# Mutations in a minibinder against the ribonuclease VapC

The target was VapC, a bacterial ribonuclease of the kind found in toxin–antitoxin systems. The site was a largely helical surface, bordered by strands and loops, with several arginines, a lysine and a tryptophan among small polar residues.

Target sequence: MIAYVDSSVLLRKVLRQPGSLREWTAVGTGVASALAETECLRTLDRLRLRAGLSDQELARRRQTVFRLLESLEVVEVTAPVLARAAQPLPTELGTLDAIHLATALLWREHRGDDIVMATHDVSLARAARACGLTVVGASGA

The starting binder had 85 residues and four helices: GLSPRQRAFYAQLERSLLGRAARFVRNNPNAEMTREAAEDVMDVELYDDAAEENGFDSEAERAGVIRYAADLQQRLYEEFRRRAQ

A model of the two together, with the target as the first chain:
Amino acid sequence: MIAYVDSSVLLRKVLRQPGSLREWTAVGTGVASALAETECLRTLDRLRLRAGLSDQELARRRQTVFRLLESLEVVEVTAPVLARAAQPLPTELGTLDAIHLATALLWREHRGDDIVMATHDVSLARAARACGLTVVGASGA
Amino acid sequence: GLSPRQRAFYAQLERSLLGRAARFVRNNPNAEMTREAAEDVMDVELYDDAAEENGFDSEAERAGVIRYAADLQQRLYEEFRRRAQ
């Protein structure tokens, strides 16, 4: 399948956390926003400060972020994406999640292909479903 | 042999690993496909749980899937390492 993956999906893989996206194995083409790089790297820096990751472990996790994104189709945060993220939505959604949603919706429109929203975030999952996307990775949304 | 569900799972696995490896190399034409990069890009450990859900019920059957995925990862690593030069 073709799946849009947000930072919640990437981070579980980068951090080797339990509950990684099961459908990851079914993704033939993964799509992500360039925003996800910043989100992942900011999270790693906060973990370093709070949990005391060694410099070596931080560098290793940062390399995993870059390599994972290089294996995906990365979409830049452009003015059209920001304009679409600013449009009214059927459900409540924060700005960063609205950018992820807008990126996935514009990708579908531009490419003419179906895309699945892969996220562990309940708010993003709910908004994506309300916009007509299939969602994986979030139960109960 | 394999059931239709099991065959579909192998086809899905092959598309996923190949697709990710090929895109990584395309995006990094001057970068070497190192062993660490192959492990990051083609994470074969995720296939244990997925295999269980796709008709590979015993531990021995799931181990066979993981070995196949690891063998595929190694072959793609070797092929794309040469292309990344």

Its first helix lay against target Trp24 to Val27 and Glu70 to Glu73, and its second faced target Arg60, Thr64 and Arg67. The following loop and third helix reached toward target Lys13, Arg22 and Thr25. All structures and outcomes described here were computed, and none was measured in an experiment. Each variant was made from the template, meaning the best design up to that point.

1. Tyrosine in place of Phe24, with aspartate in place of Glu53, was predicted to strengthen binding. In the first helix, the new ring lay against target Arg67, Glu70 and Ser71 as the old one had, although a backbone hydrogen bond to Glu70 was lost. In the third helix, the shorter acid kept its salt bridge to target Arg22. Binder Phe9, Leu13 and Ser16 settled onto target Thr25, while binder Leu46 and Ala50 left target Trp24 and Thr25, respectively. A better seated first helix may explain the gain, but neither mutation could be credited alone. Both entered the template.

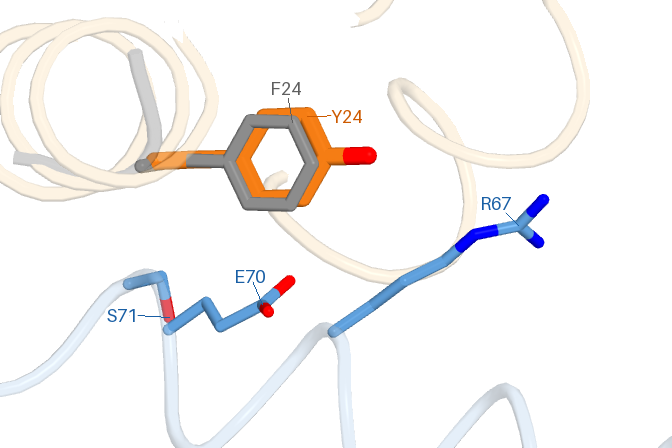
Tyrosine (orange) in place of Phe24 (gray), with target Arg67, Glu70 and Ser71 (blue). Throughout, dashed lines are the polar contacts of just the one model drawn; only those that persist from model to model count as bonds in the text.

2. With leucine in place of both Arg23 and Asp43, the design ranked far lower. Leu23 still touched target Ser71, Leu72 and Glu73, but offered no positive charge near that glutamate. In the loop, Leu43 traded a salt bridge to target Lys13 for packing against Lys13, Trp24 and Leu68, and binder Arg20 slipped off target Trp24. The added hydrophobic contact apparently did not make up for the lost charges.

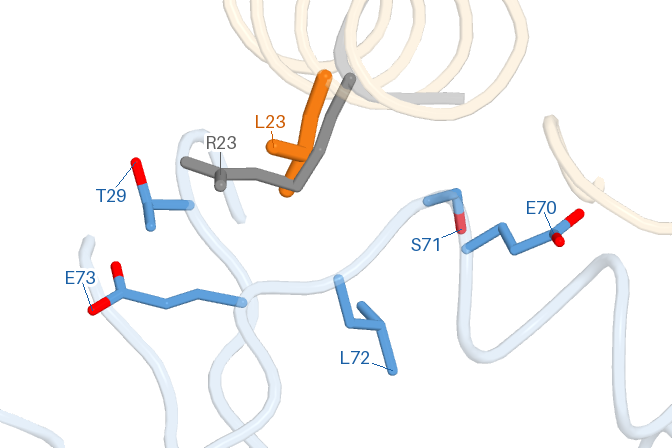
Leucine in place of Arg23, beside target Ser71, Leu72 and Glu73.

3. Leucine in place of Tyr10 left predicted binding essentially unchanged. Neither side chain made a lasting contact with the target from this first-helix position. Binder Tyr47 and Asp49 lost their packing against target Thr25 and Arg22 at no evident cost, and the template kept its tyrosine.

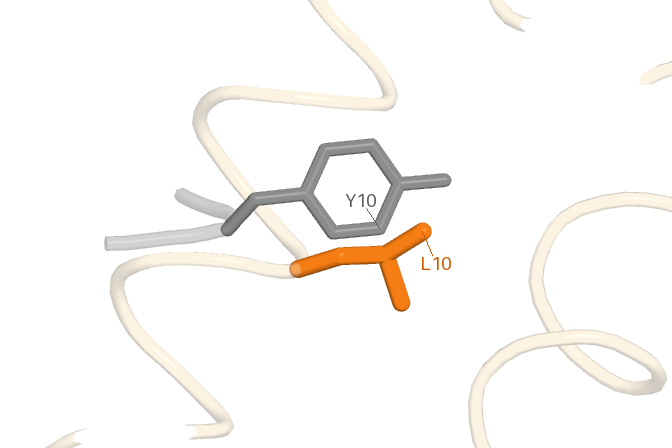
Leucine in place of Tyr10, with no target residue near enough to draw.

4. A variant with alanine in place of Tyr24 and glutamate in place of the binder's Arg67 was expected to be a much weaker binder. Alanine stayed against target Glu70 and Ser71 and regained the backbone hydrogen bond, but it no longer reached target Arg67. That arginine also lost its salt bridges to binder Glu36 and Asp40, so the ring may have helped hold it in position. The other mutation, in the fourth helix, lay outside the interface, though an indirect effect could not be excluded.

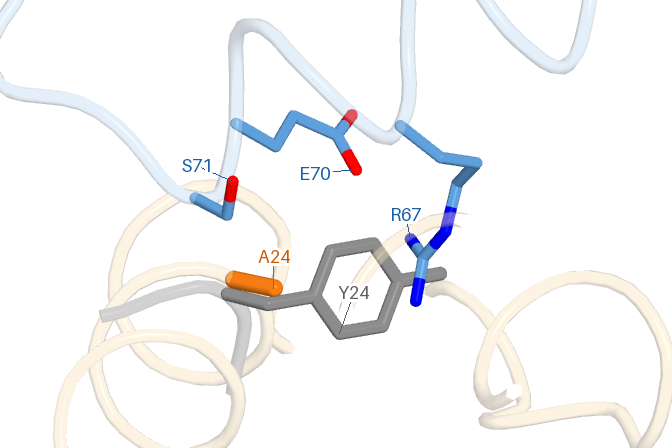
Alanine in place of Tyr24, beside target Arg67, Glu70 and Ser71.

5. Asparagine in place of Asp40, together with glutamate in place of Asp49, was predicted to diminish binding sharply, and the complex could not be modelled reliably. In the template, Asp40 in the second helix had hydrogen-bonded to target Thr64 and paired with target Arg67, while Asp49 in the third had paired with target Arg22. Neutralizing an acid on so basic a surface seemed the likelier cause, but lengthening the other may also have mattered.

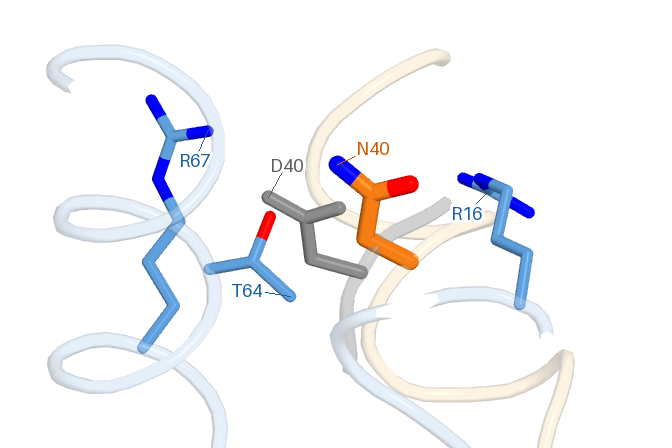
Asparagine in place of Asp40, laid onto the template's pose, with target Arg16, Thr64 and Arg67.

6. Glutamate in place of Gln12, together with isoleucine in place of Glu45, was predicted to boost binding. Position 12, in the first helix, rested on target Ala26 before and after. In the loop, Glu45 had formed a salt bridge with target Arg16, which isoleucine only grazed. These contacts did not explain the gain, although exposed salt bridges often contribute little because water competes for both charges. This variant became the template.

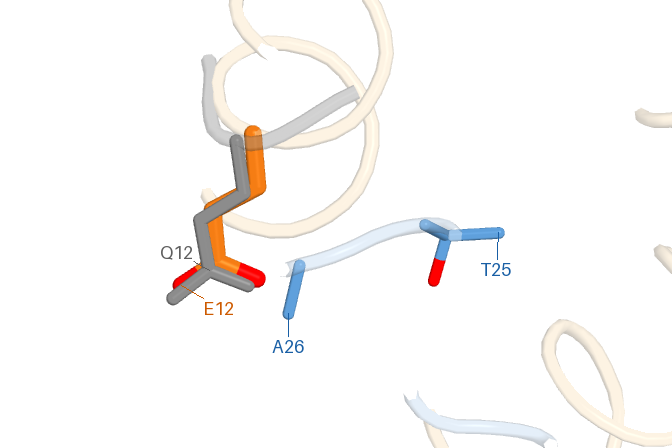
Glutamate in place of Gln12, beside target Thr25 and Ala26.

7. Putting glutamate in place of Gln6 and methionine in place of Tyr24 gave a design that ranked far lower. It had no dependable placement on the target. Gln6, early in the first helix, had made no persistent contact, so suspicion fell on position 24. A flexible methionine may be a poor substitute for a flat ring lying across target Arg67, Glu70 and Ser71.

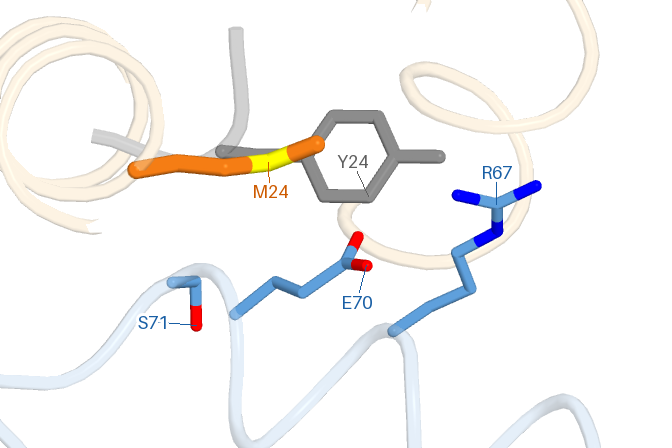
Methionine in place of Tyr24, with target Arg67, Glu70 and Ser71.

8. Serine in place of Arg20 and tyrosine in place of Leu46 were together predicted to weaken binding greatly, leaving the binder's position uncertain. Arg20 had stretched from the first helix across target Trp24 and Ser71, a span serine is probably too short to cover. Leu46 had touched target Ser20 from the loop, where a bulkier ring might have caused crowding. Either mutation could have been responsible.

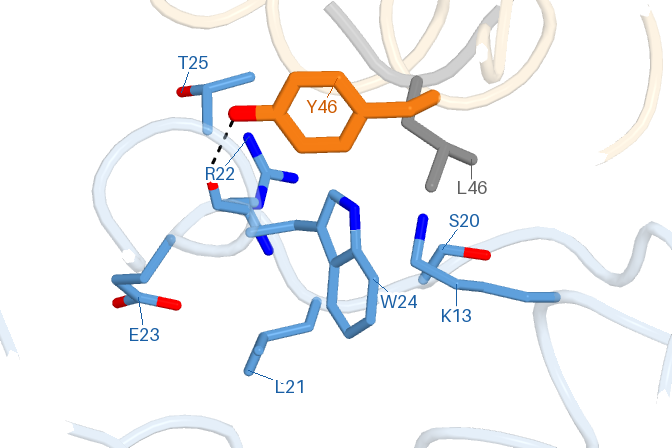
Tyrosine in place of Leu46, with target Lys13 and Ser20 through Thr25.

9. With leucine in place of Met42 as its only mutation, the variant was expected to be a far weaker binder. Neither residue engaged the target from this spot just after the second helix. Nearby, binder Glu36 lost its salt bridge to target Arg67, while binder Glu39 gained one to target Arg60 and binder Leu46 met target Thr25. The branched side chain may have altered the binder's own packing, but the contacts hardly accounted for so large a drop.

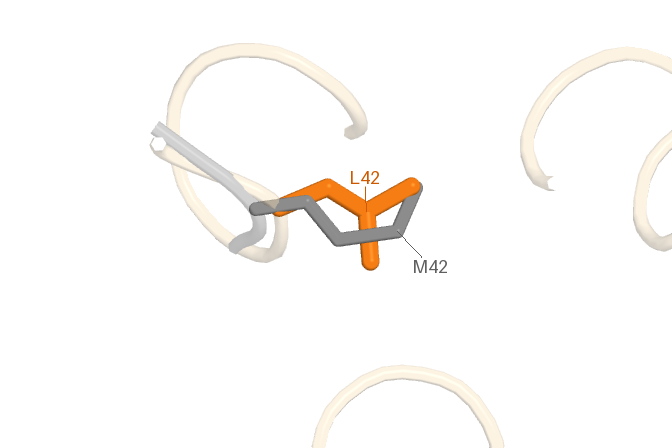
Leucine in place of Met42, with no target residue within drawing distance.

10. Tryptophan in place of Glu36, combined with serine in place of Val41, was predicted to diminish binding severely. No trustworthy model of the complex emerged. In the second helix, Glu36 had formed salt bridges with target Arg60 and Arg67, and Val41 had sat against target Arg67 and Ser71. The pair presumably removed both charge pairing and nonpolar support around the same arginine.

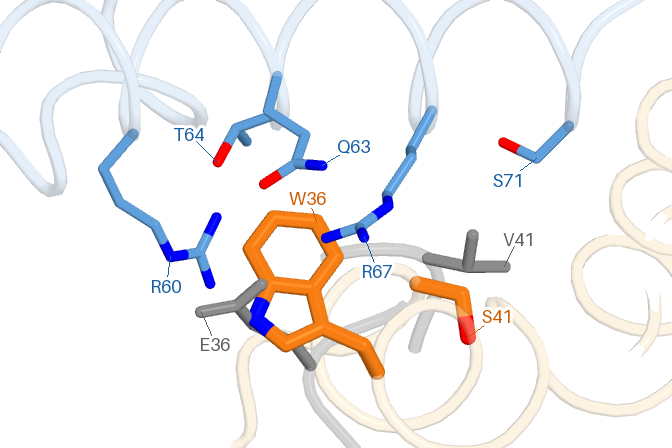
Tryptophan in place of Glu36 and serine in place of Val41, laid onto the template's pose, with target Arg60, Thr64, Arg67 and Ser71.

11. The variant with glycine in place of Leu46 ranked higher. Leucine's contact with target Ser20 disappeared, and glycine made no steady contact of its own. However, binder Ile45 now packed against target Arg16, and binder Asp49 gained a salt bridge and a backbone hydrogen bond to target Arg22, while binder Leu13 lost its packing against target Thr25. Less bulk, or glycine's greater backbone freedom, probably let the neighbouring residues fit more closely. The glycine was carried forward.

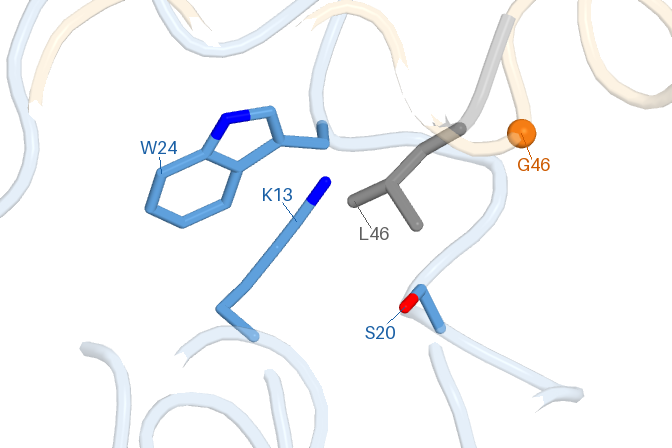
Glycine in place of Leu46, with target Lys13, Ser20 and Trp24.

12. Leucine in place of Met42, now on the template containing Gly46, was predicted to weaken binding. Position 42 again stayed clear of the target, and no contact changed to explain the result. The penalty was milder than in variant 9, but its recurrence suggested that methionine supported the binder's own shape.

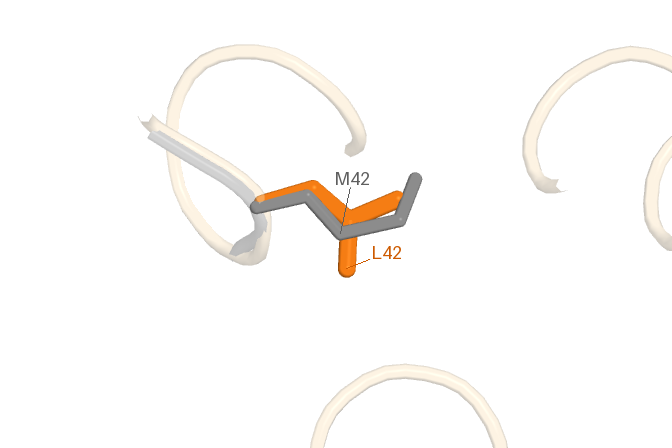
Leucine in place of Met42, with no target residue close enough to appear.

13. With glutamine in place of Glu12 and leucine in place of Glu79, the design ranked about level with the template. The restored glutamine touched target Ala26 just as glutamate had, and position 79, in the fourth helix, stayed off the interface. Neither charge seemed important, and neither mutation was kept.

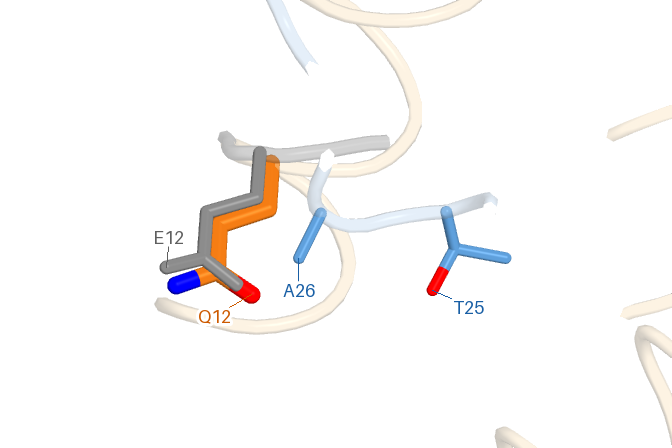
Glutamine in place of Glu12, beside target Thr25 and Ala26.

14. Tyrosine in place of Phe9 and aspartate in place of Arg20 were expected to make a much weaker binder, and the variant could not be placed with confidence. Phe9 had leaned on target Thr25, where an added hydroxyl might have been awkward. The more drastic mutation was at position 20, since a short acid cannot lie along target Trp24 as a long, cationic arginine can. This echoed variant 8, though neither variant changed Arg20 alone.

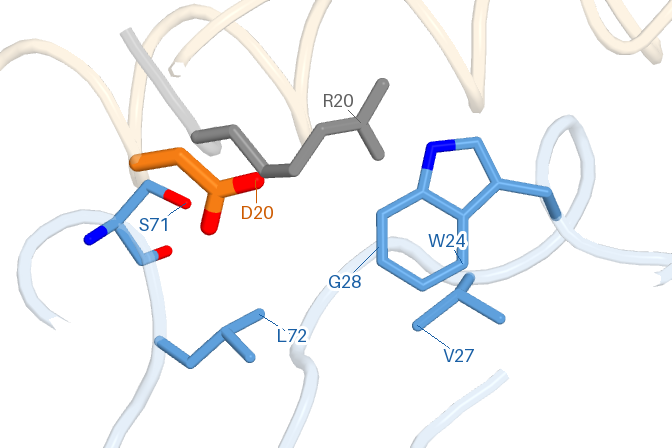
Aspartate in place of Arg20, laid onto the template's pose, with target Trp24, Val27, Ser71 and Leu72.

15. Tyrosine in place of Asp43, with asparagine in place of Tyr47, was predicted to weaken binding substantially. The loop lost its salt bridge to target Lys13, and the new ring merely brushed that lysine and target Trp24. In the third helix, Asn47 gave up the contact with target Thr25, which also lost a backbone hydrogen bond to binder Leu13 and packing from binder Ser16. As in variant 2, a larger uncharged residue seemed a poor exchange for Asp43, though the missing ring at position 47 may have cost as much.

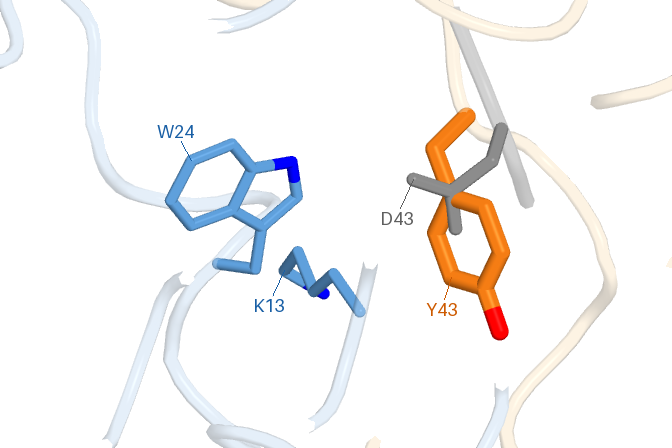
Tyrosine in place of Asp43, beside target Lys13 and Trp24.

16. Glutamine in place of Glu12, this time alone, made no appreciable difference to predicted binding. The contact with target Ala26 persisted, and the template kept glutamate. This pointed to Ile45 as the likelier source of the gain in variant 6, although the template had acquired Gly46 in between.

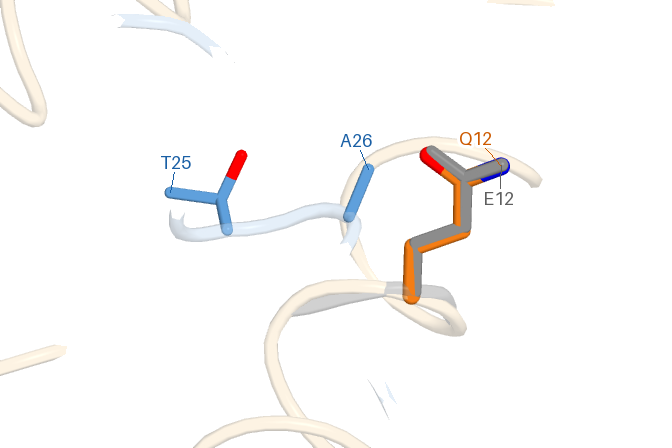
Glutamine in place of Glu12, with target Thr25 and Ala26.

The best design overall was variant 11, which ranked far higher than the starting binder and had a confidently predicted interface. It differed from the start in carrying Glu12, Tyr24, Ile45, Gly46 and Asp53.

Final sequence: GLSPRQRAFYAELERSLLGRAARYVRNNPNAEMTREAAEDVMDVIGYDDAAEDNGFDSEAERAGVIRYAADLQQRLYEEFRRRAQ

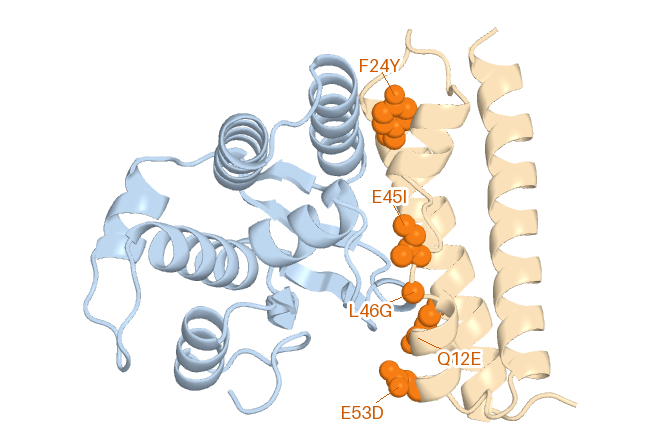
The final complex, with the target pale blue, the binder pale orange and the side chains that differ from the start as orange spheres.

The predictions favored a binder that met this target's basic residues with well-placed acids: Glu36 and Asp40 against target Arg60 and Arg67, Asp43 against target Lys13, and Asp49 and Asp53 against target Arg22. Target Arg16 was the exception, since isoleucine at binder position 45 appeared to serve at least as well as an acid. For packing, they favored an aromatic ring at position 24 and valine at 41 beside target Arg67 and Ser71, arginine at 20 across target Trp24, and the rings of Phe9 and Tyr47 around target Thr25. Most of these preferences were inferred from paired mutations.

The most direct evidence concerned the binder's loop, where the predictions preferred glycine at 46 and methionine at 42 to leucine, even though neither steadily touched the target. Binder positions 10, 12 and 79 tolerated the mutations tried. The changes to avoid, on these predictions, were replacing the acids at 36, 40 or 43 with uncharged residues, shortening Arg20, removing the ring at 24 or 47, and putting bulk at 46.